The target is ribosome-binding factor A from Bacillota.

Target sequence: MNIKRVRRISSEIKKVISSSIINSLKDPRIDKLNVSVTEVKVTNDLSFATVYIAVIGDDEKKKQTLEGLNKAKGFLKKQIGENVDLRHVPQLIFKIDETSEQSMHIENLIKSIHEENHNEN

Starting binder sequence: SLDDLGNLTEEEFQEHFKGLGAAVERYLKKRRKGELSRRGKRRARRALRRRAQALVRAAKAMIKRADPEEAKRLRRKRRTLIHLADALA

Backbone model:
């Protein structure tokens, strides 16, 4: 499958999952005001779709969100099958998108290293 | 081996990135508590710097095969890792 089709399918799946989180999923473990889909990556053979989820909250909130989304896989696959023109609905893999938090954490550590090096001089 | 980081998936890279941050934090906590000798501090910095540099190389390789949005995020992380390695020198 070509890269343009993979990108289109990824975008369509992202829209379906995002809409379902806002409008359809009722699981209290999914706090829709603090959850968003940041990226969907689909394999060329449509076997897997990795769905990256940004969660505003601590590690427990992130764990609860993943548990709720994993429980909803059947419903979400049904929504994808109904709304995206696919020969095969991929298996869904949910992952937390921590990229901004991880980068900020290291930037703060860099500042701490510089301050401590300065203080030891 | 850190040289085995040449074929990381995005998920593996993120786990290594997170783990390096945790290791630097542990180093700083020990340093503040006076739990490291002068030689121990130098050894820890060298090891952490090597990990950061290995991830810089991994990010460079991943950027070559990434789509534009993924590449943008990876370049930012690579820049952060370069700054970390310099700070640990």
């Amino acid at each position: 499958m070509n890269i343009k089709r993979v990108r289109r399918i990824s975008s369509e799946i992202k829209k379906v999952i995002s809409s379902s989180i806002i409008n359809s999923l009722k699981d209290p473990r999914i706090d829709k005001l603090n959850v968003s889909v940041t990226e969907v990556k689909v394999t060329n053979d449509l076997s897997f779709a990795t769905v990256y989820i940004a969660v505003i909250g601590d590690d427990e909130k992130k764990k609860q969100t993943l548990e709720g989304l994993n429980k909803a896989k059947g419903f979400l696959k049904k929504q994808i099958g109904e709304n995206v023109d696919l020969r095969h609905v991929p298996q869904l893999i949910f992952k937390i998108d921590e990229t901004s938090e991880q980068s900020m954490h290291i930037e703060n550590l860099i500042k701490s290293i510089h301050e401590e090096n300065h203080n030891e001089n | 081996s850190l040289d085995d980081l040449g074929n990381l998936t995005e998920e593996e890279f993120q786990e290594h990135f997170k783990g390096l941050g945790a290791a630097v934090e542990r180093y700083l906590k020990k340093r503040r508590k006076g739990e490291l000798s002068r030689r121990g501090k130098r050894r820890a910095r060298r090891a952490l710097r090597r990990r950061a540099q290995a991830l810089v190389r991994a990010a460079k390789a991943m950027i070559k095969r990434a789509d534009p949005e993924e590449a943008k995020r990876l370049r930012r992380k690579r820049r952060t890792l370069i700054h970390l390695a310099d700070a640990l020198a």

All structures and binding effects here are computed, not measured.

The predicted consequence of R31A+K77Y is preserved binding. On binder helix 1, R31 gives up its salt bridges to target E116 and E120 and its hydrogen bond to N117. On helix 3, Y77 keeps the lysine's contact with target T99 and adds a hydrogen bond to Q102. Loss and gain may cancel, or both may be minor. The starting binder remains the parent, the best design so far and the base for new mutations.

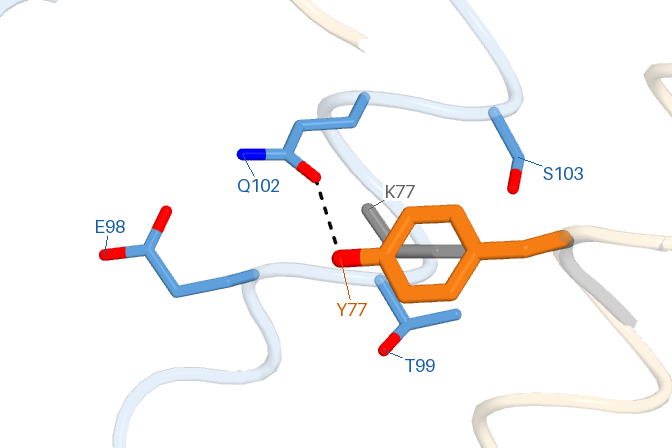
K77Y near target T99 and Q102, with the old binder laid onto the new pose, the old side chain gray, the new one orange and target residues blue. In every panel, a dashed line is a polar contact in that particular model; only those that persist from model to model count as bonds in the text.

With the K18R+E70W design, the prediction is that it binds about as well as the parent. On helix 1, K18 pairs with target E98 and rests against Q102, whereas arginine only grazes them. On helix 3, E70 has no steady partner, while tryptophan lies against target E39 and K41 and hydrogen-bonds to E39. Contact shifts between patches without evident benefit, and neither mutation is kept.

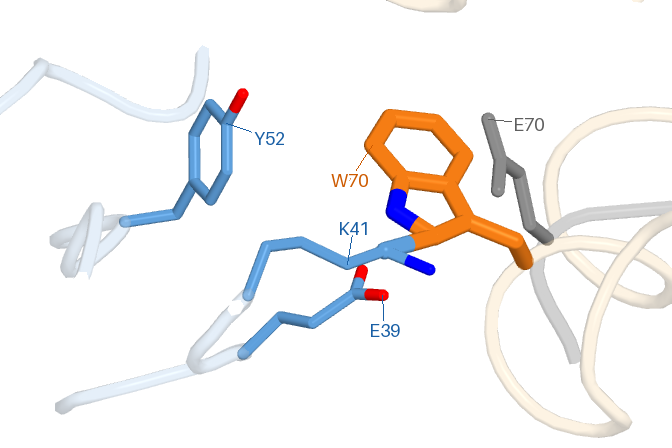
E70W beside target E39, K41 and Y52.

In the next design, R32A+L88R makes the binder far less sticky toward the target, as modelled. In the parent, R32 forms a salt bridge with target E116, and L88, at the end of helix 3, covers target I113. The variant has no reliable pose to inspect. A plausible cause is the charge placed against a hydrophobic isoleucine, though losing the salt bridge could contribute.

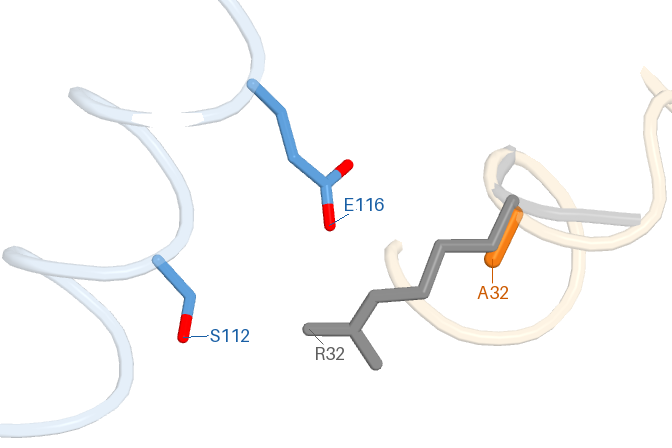
R32A near target S112 and E116, with the variant laid onto the parent's pose.

What R31K+R32K is predicted to do is leave binding as it was. K31 retains the salt bridges to target E116 and E120 but not the hydrogen bond to N117, and K32 loses steady contact altogether. This suggests that the link from R32 to target E116 is dispensable, at least while positive charge remains nearby. The parent keeps its arginines.

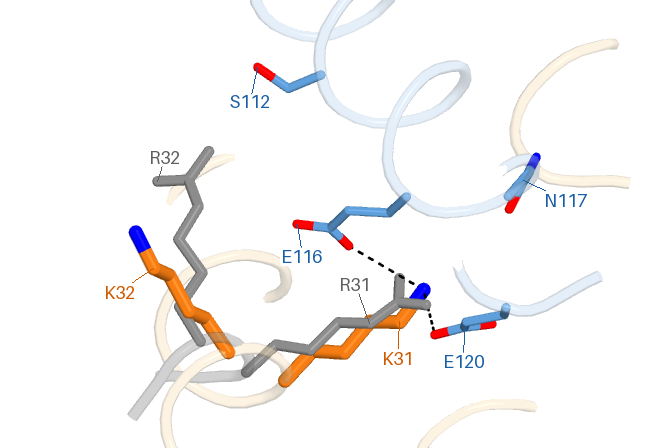
R31K+R32K with target S112, E116, N117 and E120.

The consequence of G21Y+R73Y is greatly weakened predicted binding. G21 on helix 1 sits just within reach of target H105, I106 and L109, and R73 on helix 3 pairs with target E39. No dependable pose emerges for the variant. Tyrosine may not fit the space glycine leaves, and it removes a complementary charge at position 73, so either mutation could be responsible.

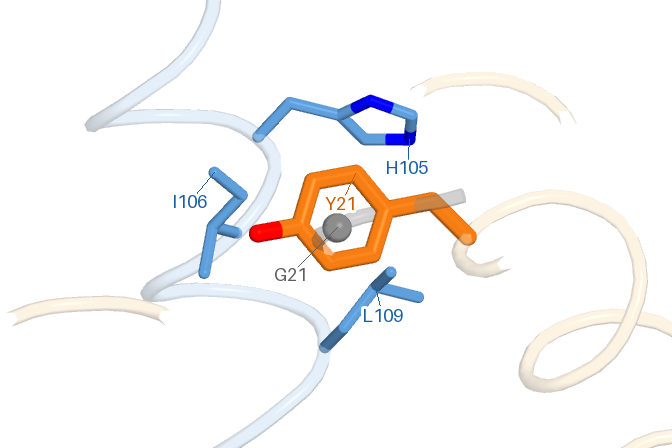
G21Y with target H105, I106 and L109.

As for V24R+R32N, it is expected to bind the target far worse. The parent's V24 meets target L109 in a hydrophobic contact, while R32 pairs with target E116. The variant cannot be placed with confidence. Since the contact at position 32 was lost without harm in R31K+R32K, suspicion falls mainly on V24R, which brings a long, charged side chain to a nonpolar surface.

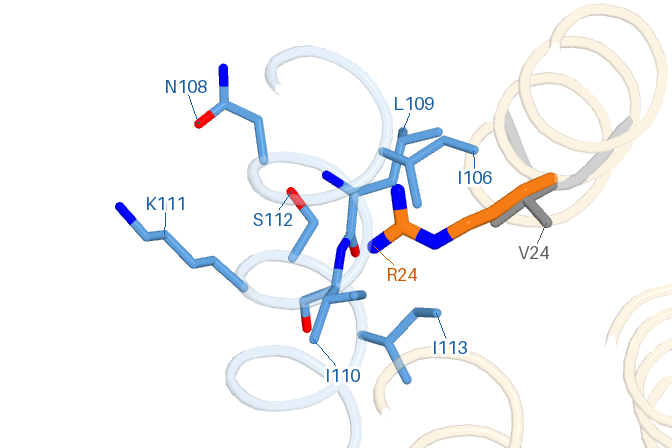
V24R near target L109, S112 and I113, with the variant laid onto the parent's pose.

E69G+R76I renders the binder stickier toward the target in the prediction. Neither original helix 3 residue has a steady target contact. Now I76 packs against target T99, G69 lies at the edge of target E39, and the binder's R73 also settles onto T99. Isoleucine may suit the threonine's methyl group, and removing a glutamate near E39 may ease repulsion. Both mutations are carried forward in the new parent.

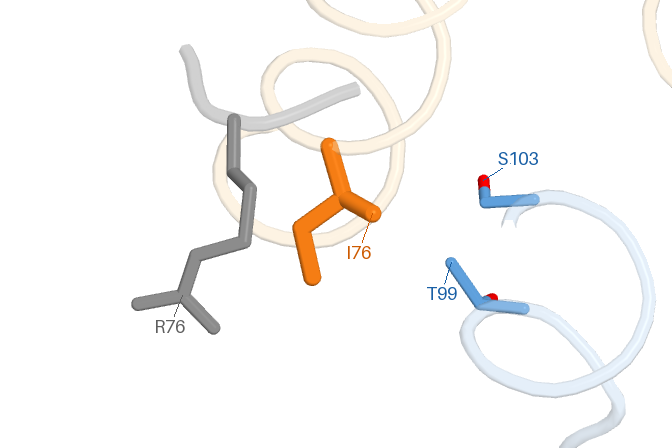
R76I beside target T99 and S103.

What P68I+L84G does is sharply reduce predicted binding. Position 68, at the start of helix 3, only brushes target R7 as either proline or isoleucine. Farther along, L84 covers target I106 and I110, whereas glycine scarcely reaches I110. The lost hydrophobic packing is the likelier cause, perhaps compounded by glycine's tendency to loosen a helix.

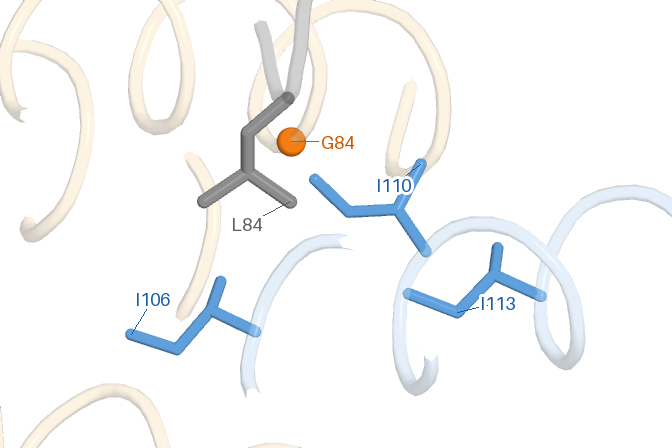
L84G opposite target I106, I110 and I113.

The computed consequence of I76L+H83L is weakened binding. Leucine at 76 only skims target T99, where isoleucine packs, so the branching of the side chain may matter. On the same helix, L83 cannot make the histidine's hydrogen bond to target E107, and the binder's T80 loses its own bond to that glutamate. Either set of losses could explain the drop.

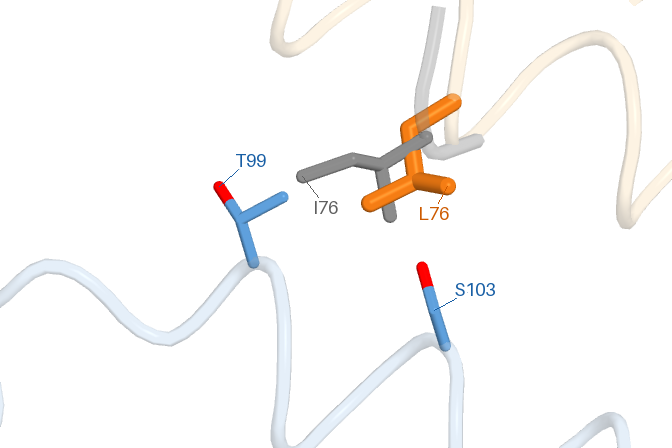
I76L beside target T99 and S103.

With D67Y+H83W, the expectation is that the design binds worse. In the binder loop before helix 3, D67 forms a salt bridge with target K41, despite lying near the like-charged E39. Tyrosine instead leans on target I3, R7 and K41. W83 touches target E107 but lacks the histidine's hydrogen bond. Added aromatic surface apparently does not repay the polar interactions it replaces.

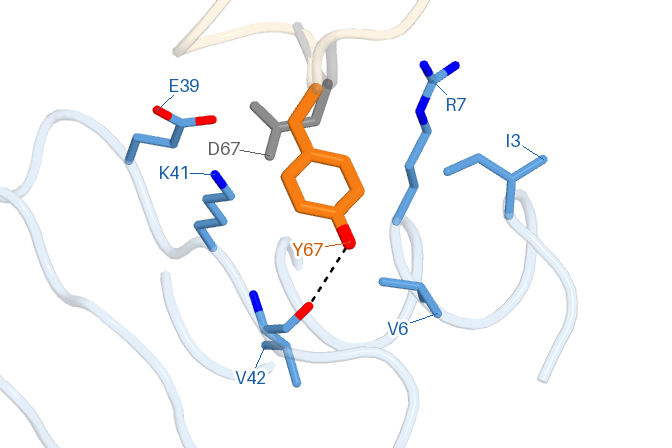
D67Y among target I3, R7, E39 and K41, with the old binder laid onto the new pose.

In this design, F17I+T80A raises the binder's predicted affinity. On helix 1, I17 holds target Q102 and I106 but lets go of S103. On helix 3, A80 stays against target S103 and I106 while losing the threonine's hydrogen bond to E107. Elsewhere, the binder's V24 gains target I113, and its L28 gains target E116. Smaller side chains may let the helices seat differently, though neither mutation can be credited alone. This design becomes the parent.

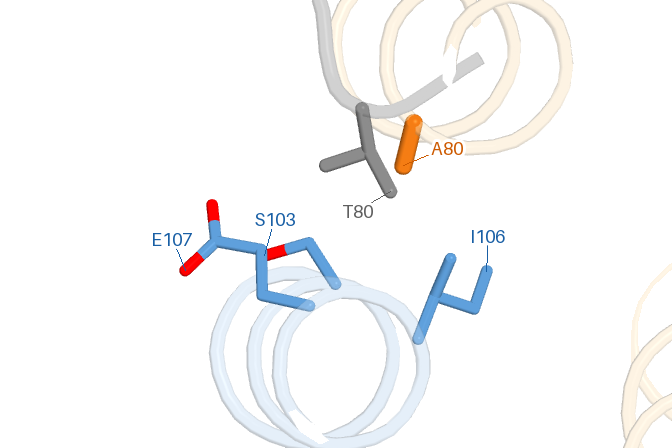
T80A with target S103, I106 and E107.

What G69K+R73Y does, as modelled, is reduce binding substantially. R73 forms a salt bridge with target E39 and lies against Y52 and T99. Tyrosine keeps T99 and hydrogen-bonds to E39 but loses Y52, while K69 takes over the salt bridge. These modest changes do not readily explain so large a drop, although both designs containing R73Y fare badly.

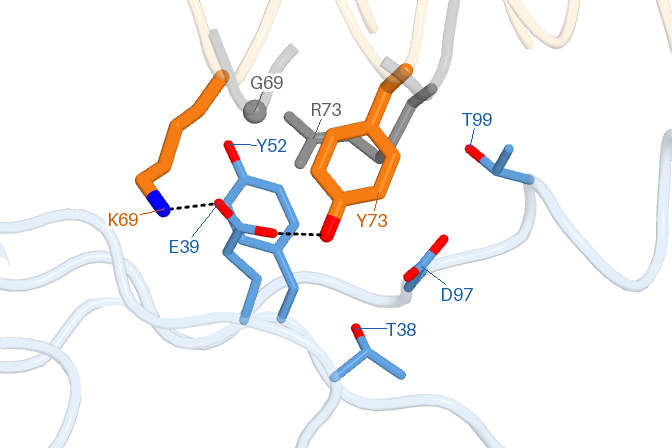
G69K+R73Y near target E39, Y52 and T99.

The consequence of G69D+H83R is weaker predicted binding. Both positions go from marginal contact to a salt bridge, D69 with target K41 and R83 with target E107. However, D69 also sits near the negative target E39, and the parent's bridges from D67 to target K41 and from R73 to target E39 disappear. The new aspartate may disrupt an existing charge network more than it adds to it.

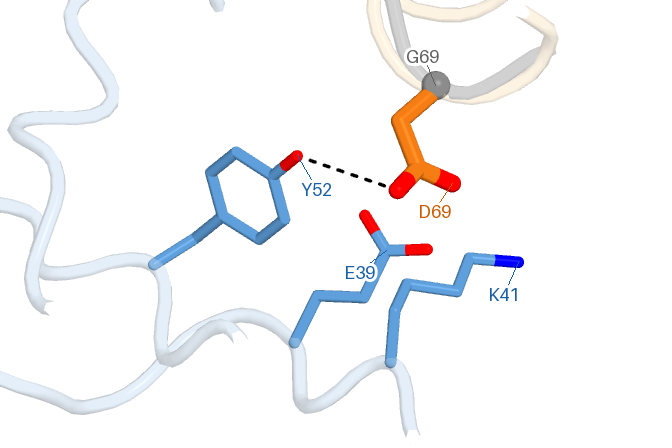
G69D near target E39, K41 and Y52, with the old binder laid onto the new pose.

As for V24I+H83L, it is predicted to bind about the same. Isoleucine at 24 covers target L109 and I113 just as valine does. In this parent, H83 has no hydrogen bond to target E107 and merely grazes I110, as does leucine, so there may be less to lose than in I76L+H83L. The parent is unchanged.

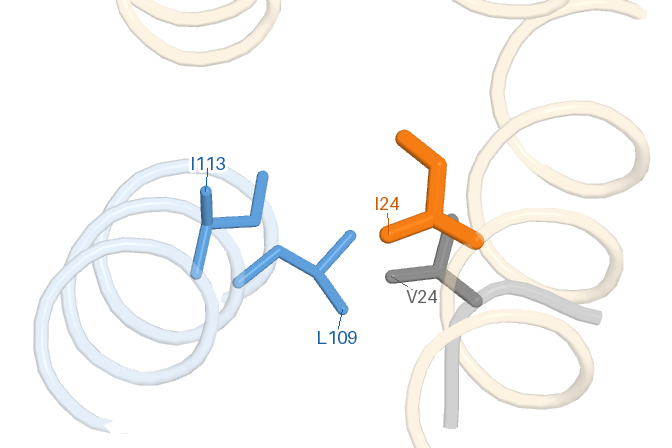
V24I opposite target L109 and I113.

I17F+K77F makes the binder stickier toward the target, according to the prediction. The restored F17 contacts target Q102 and I106, as isoleucine does, and F77 takes the lysine's place against target T99. The binder's K18 regains target Q102, and its E25 packs against target H105, although some other helix 1 contacts fade. The rings may fill these sites more fully, but their partners are unchanged and their contributions cannot be separated. Both pass into the new parent.

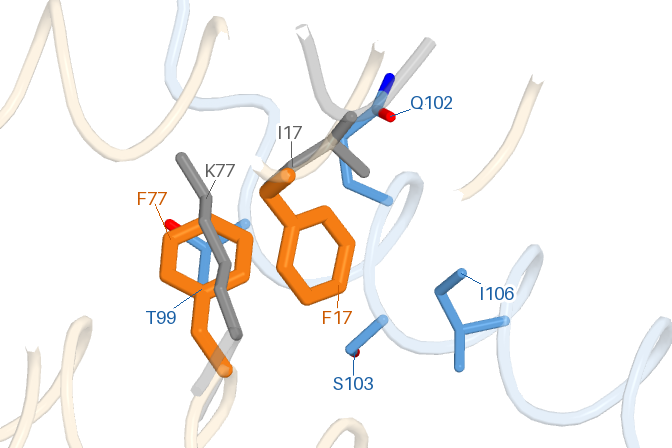
I17F+K77F with target T99, Q102, S103 and I106.

What G21W+L84V does is cut predicted binding steeply. W21 spreads over target H105, I106 and L109, where glycine makes little contact, but the binder's E25 loses its hold on H105. Valine at 84 hardly reaches target I106 and I110, which leucine covers. The tryptophan may wedge the helices apart while the shorter valine leaves a gap, consistent with the G21Y and L84G designs.

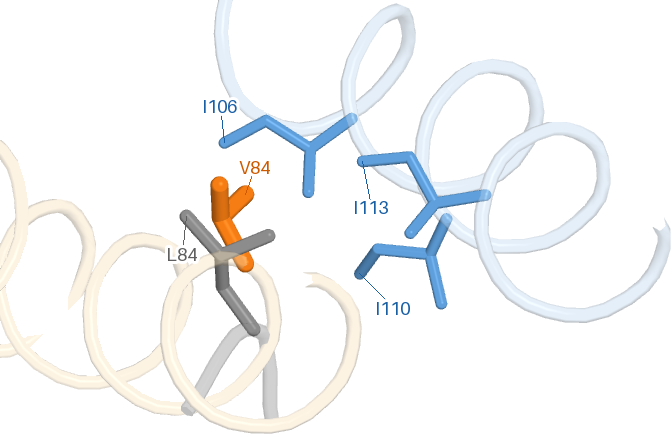
L84V opposite target I106, I110 and I113.

The expected consequence of G69Y+A87L is much weaker binding. Y69 adds packing against target E39 and K41, and L87, late in helix 3, extends the alanine's contacts with target I110 and I113 to H114. Meanwhile, the binder's L28 and R31 lose packing against target S112 and N117, respectively. The added bulk may shift helix 1, but the contacts do not clearly account for the size of the loss.

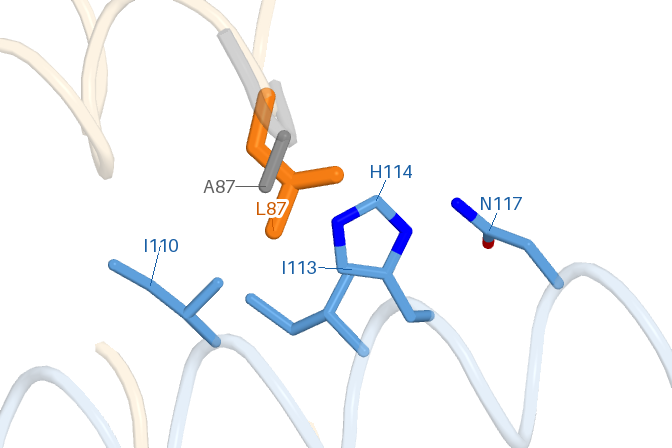
A87L near target I110, I113, H114 and N117.

With F17N+G21N, the prediction is that the design binds far worse. N17 has no steady contact where phenylalanine covers target Q102 and I106. N21 gains a hydrogen bond to target Q102 and meets L109, but the binder's H83 loses its bond to target E107. Removing a hydrophobic anchor and placing a polar amide against leucine probably both cost something. The parent stands.

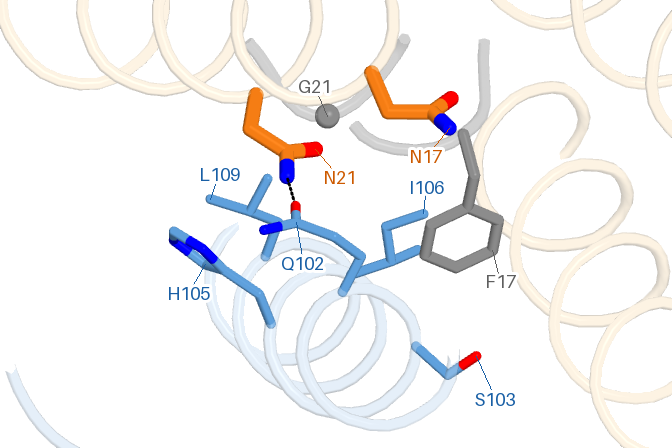
F17N+G21N with target Q102, H105, I106 and L109.

The best design overall is the one made by I17F+K77F. It differs from the start by E69G+R76I+K77F+T80A, has a confidently modelled interface, and is predicted to bind far better.

Final binder sequence: SLDDLGNLTEEEFQEHFKGLGAAVERYLKKRRKGELSRRGKRRARRALRRRAQALVRAAKAMIKRADPGEAKRLRIFRRALIHLADALA

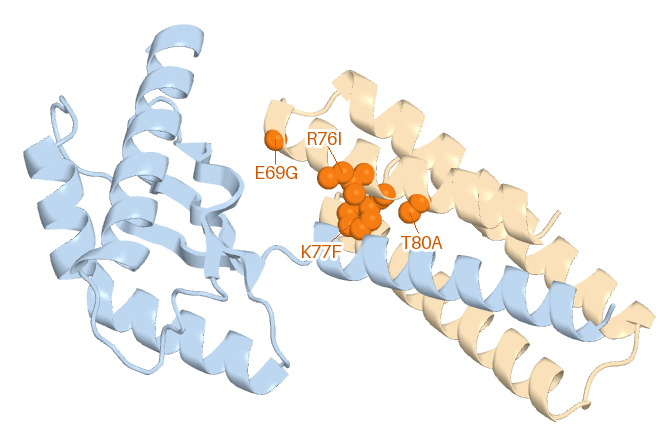
The whole final complex, with the target pale blue, the binder pale orange and the side chains that differ from the start as orange spheres.

The predictions favor a binder whose helices 1 and 3 cover the hydrophobic stripe formed by target I106, L109, I110 and I113. Because the mutations come in pairs, preferences at single positions are inferences. The binder's core appears to need a large hydrophobic residue at 17, valine or isoleucine at 24, and leucine at 84 and 88, supported by the untested L28. Between these, the best design keeps G21, A80 and A87 small, and its nonpolar I76 and F77 extend the packing to target T99.

Around that core, the predictions favor complementary polar groups: binder D67 for target K41, R73 for target E39, and H83 for target E107, with glycine at 69. The binder's R31, R32 and K41 face the acidic target E116 and E120, though positions 31 and 32 tolerate some change. The things to avoid are arginine in the hydrophobic core at 24 or 88, a polar residue at 17, a shorter side chain at 84, tyrosine at 73, and added bulk at 21, 69 or 87, even where it brings new contacts.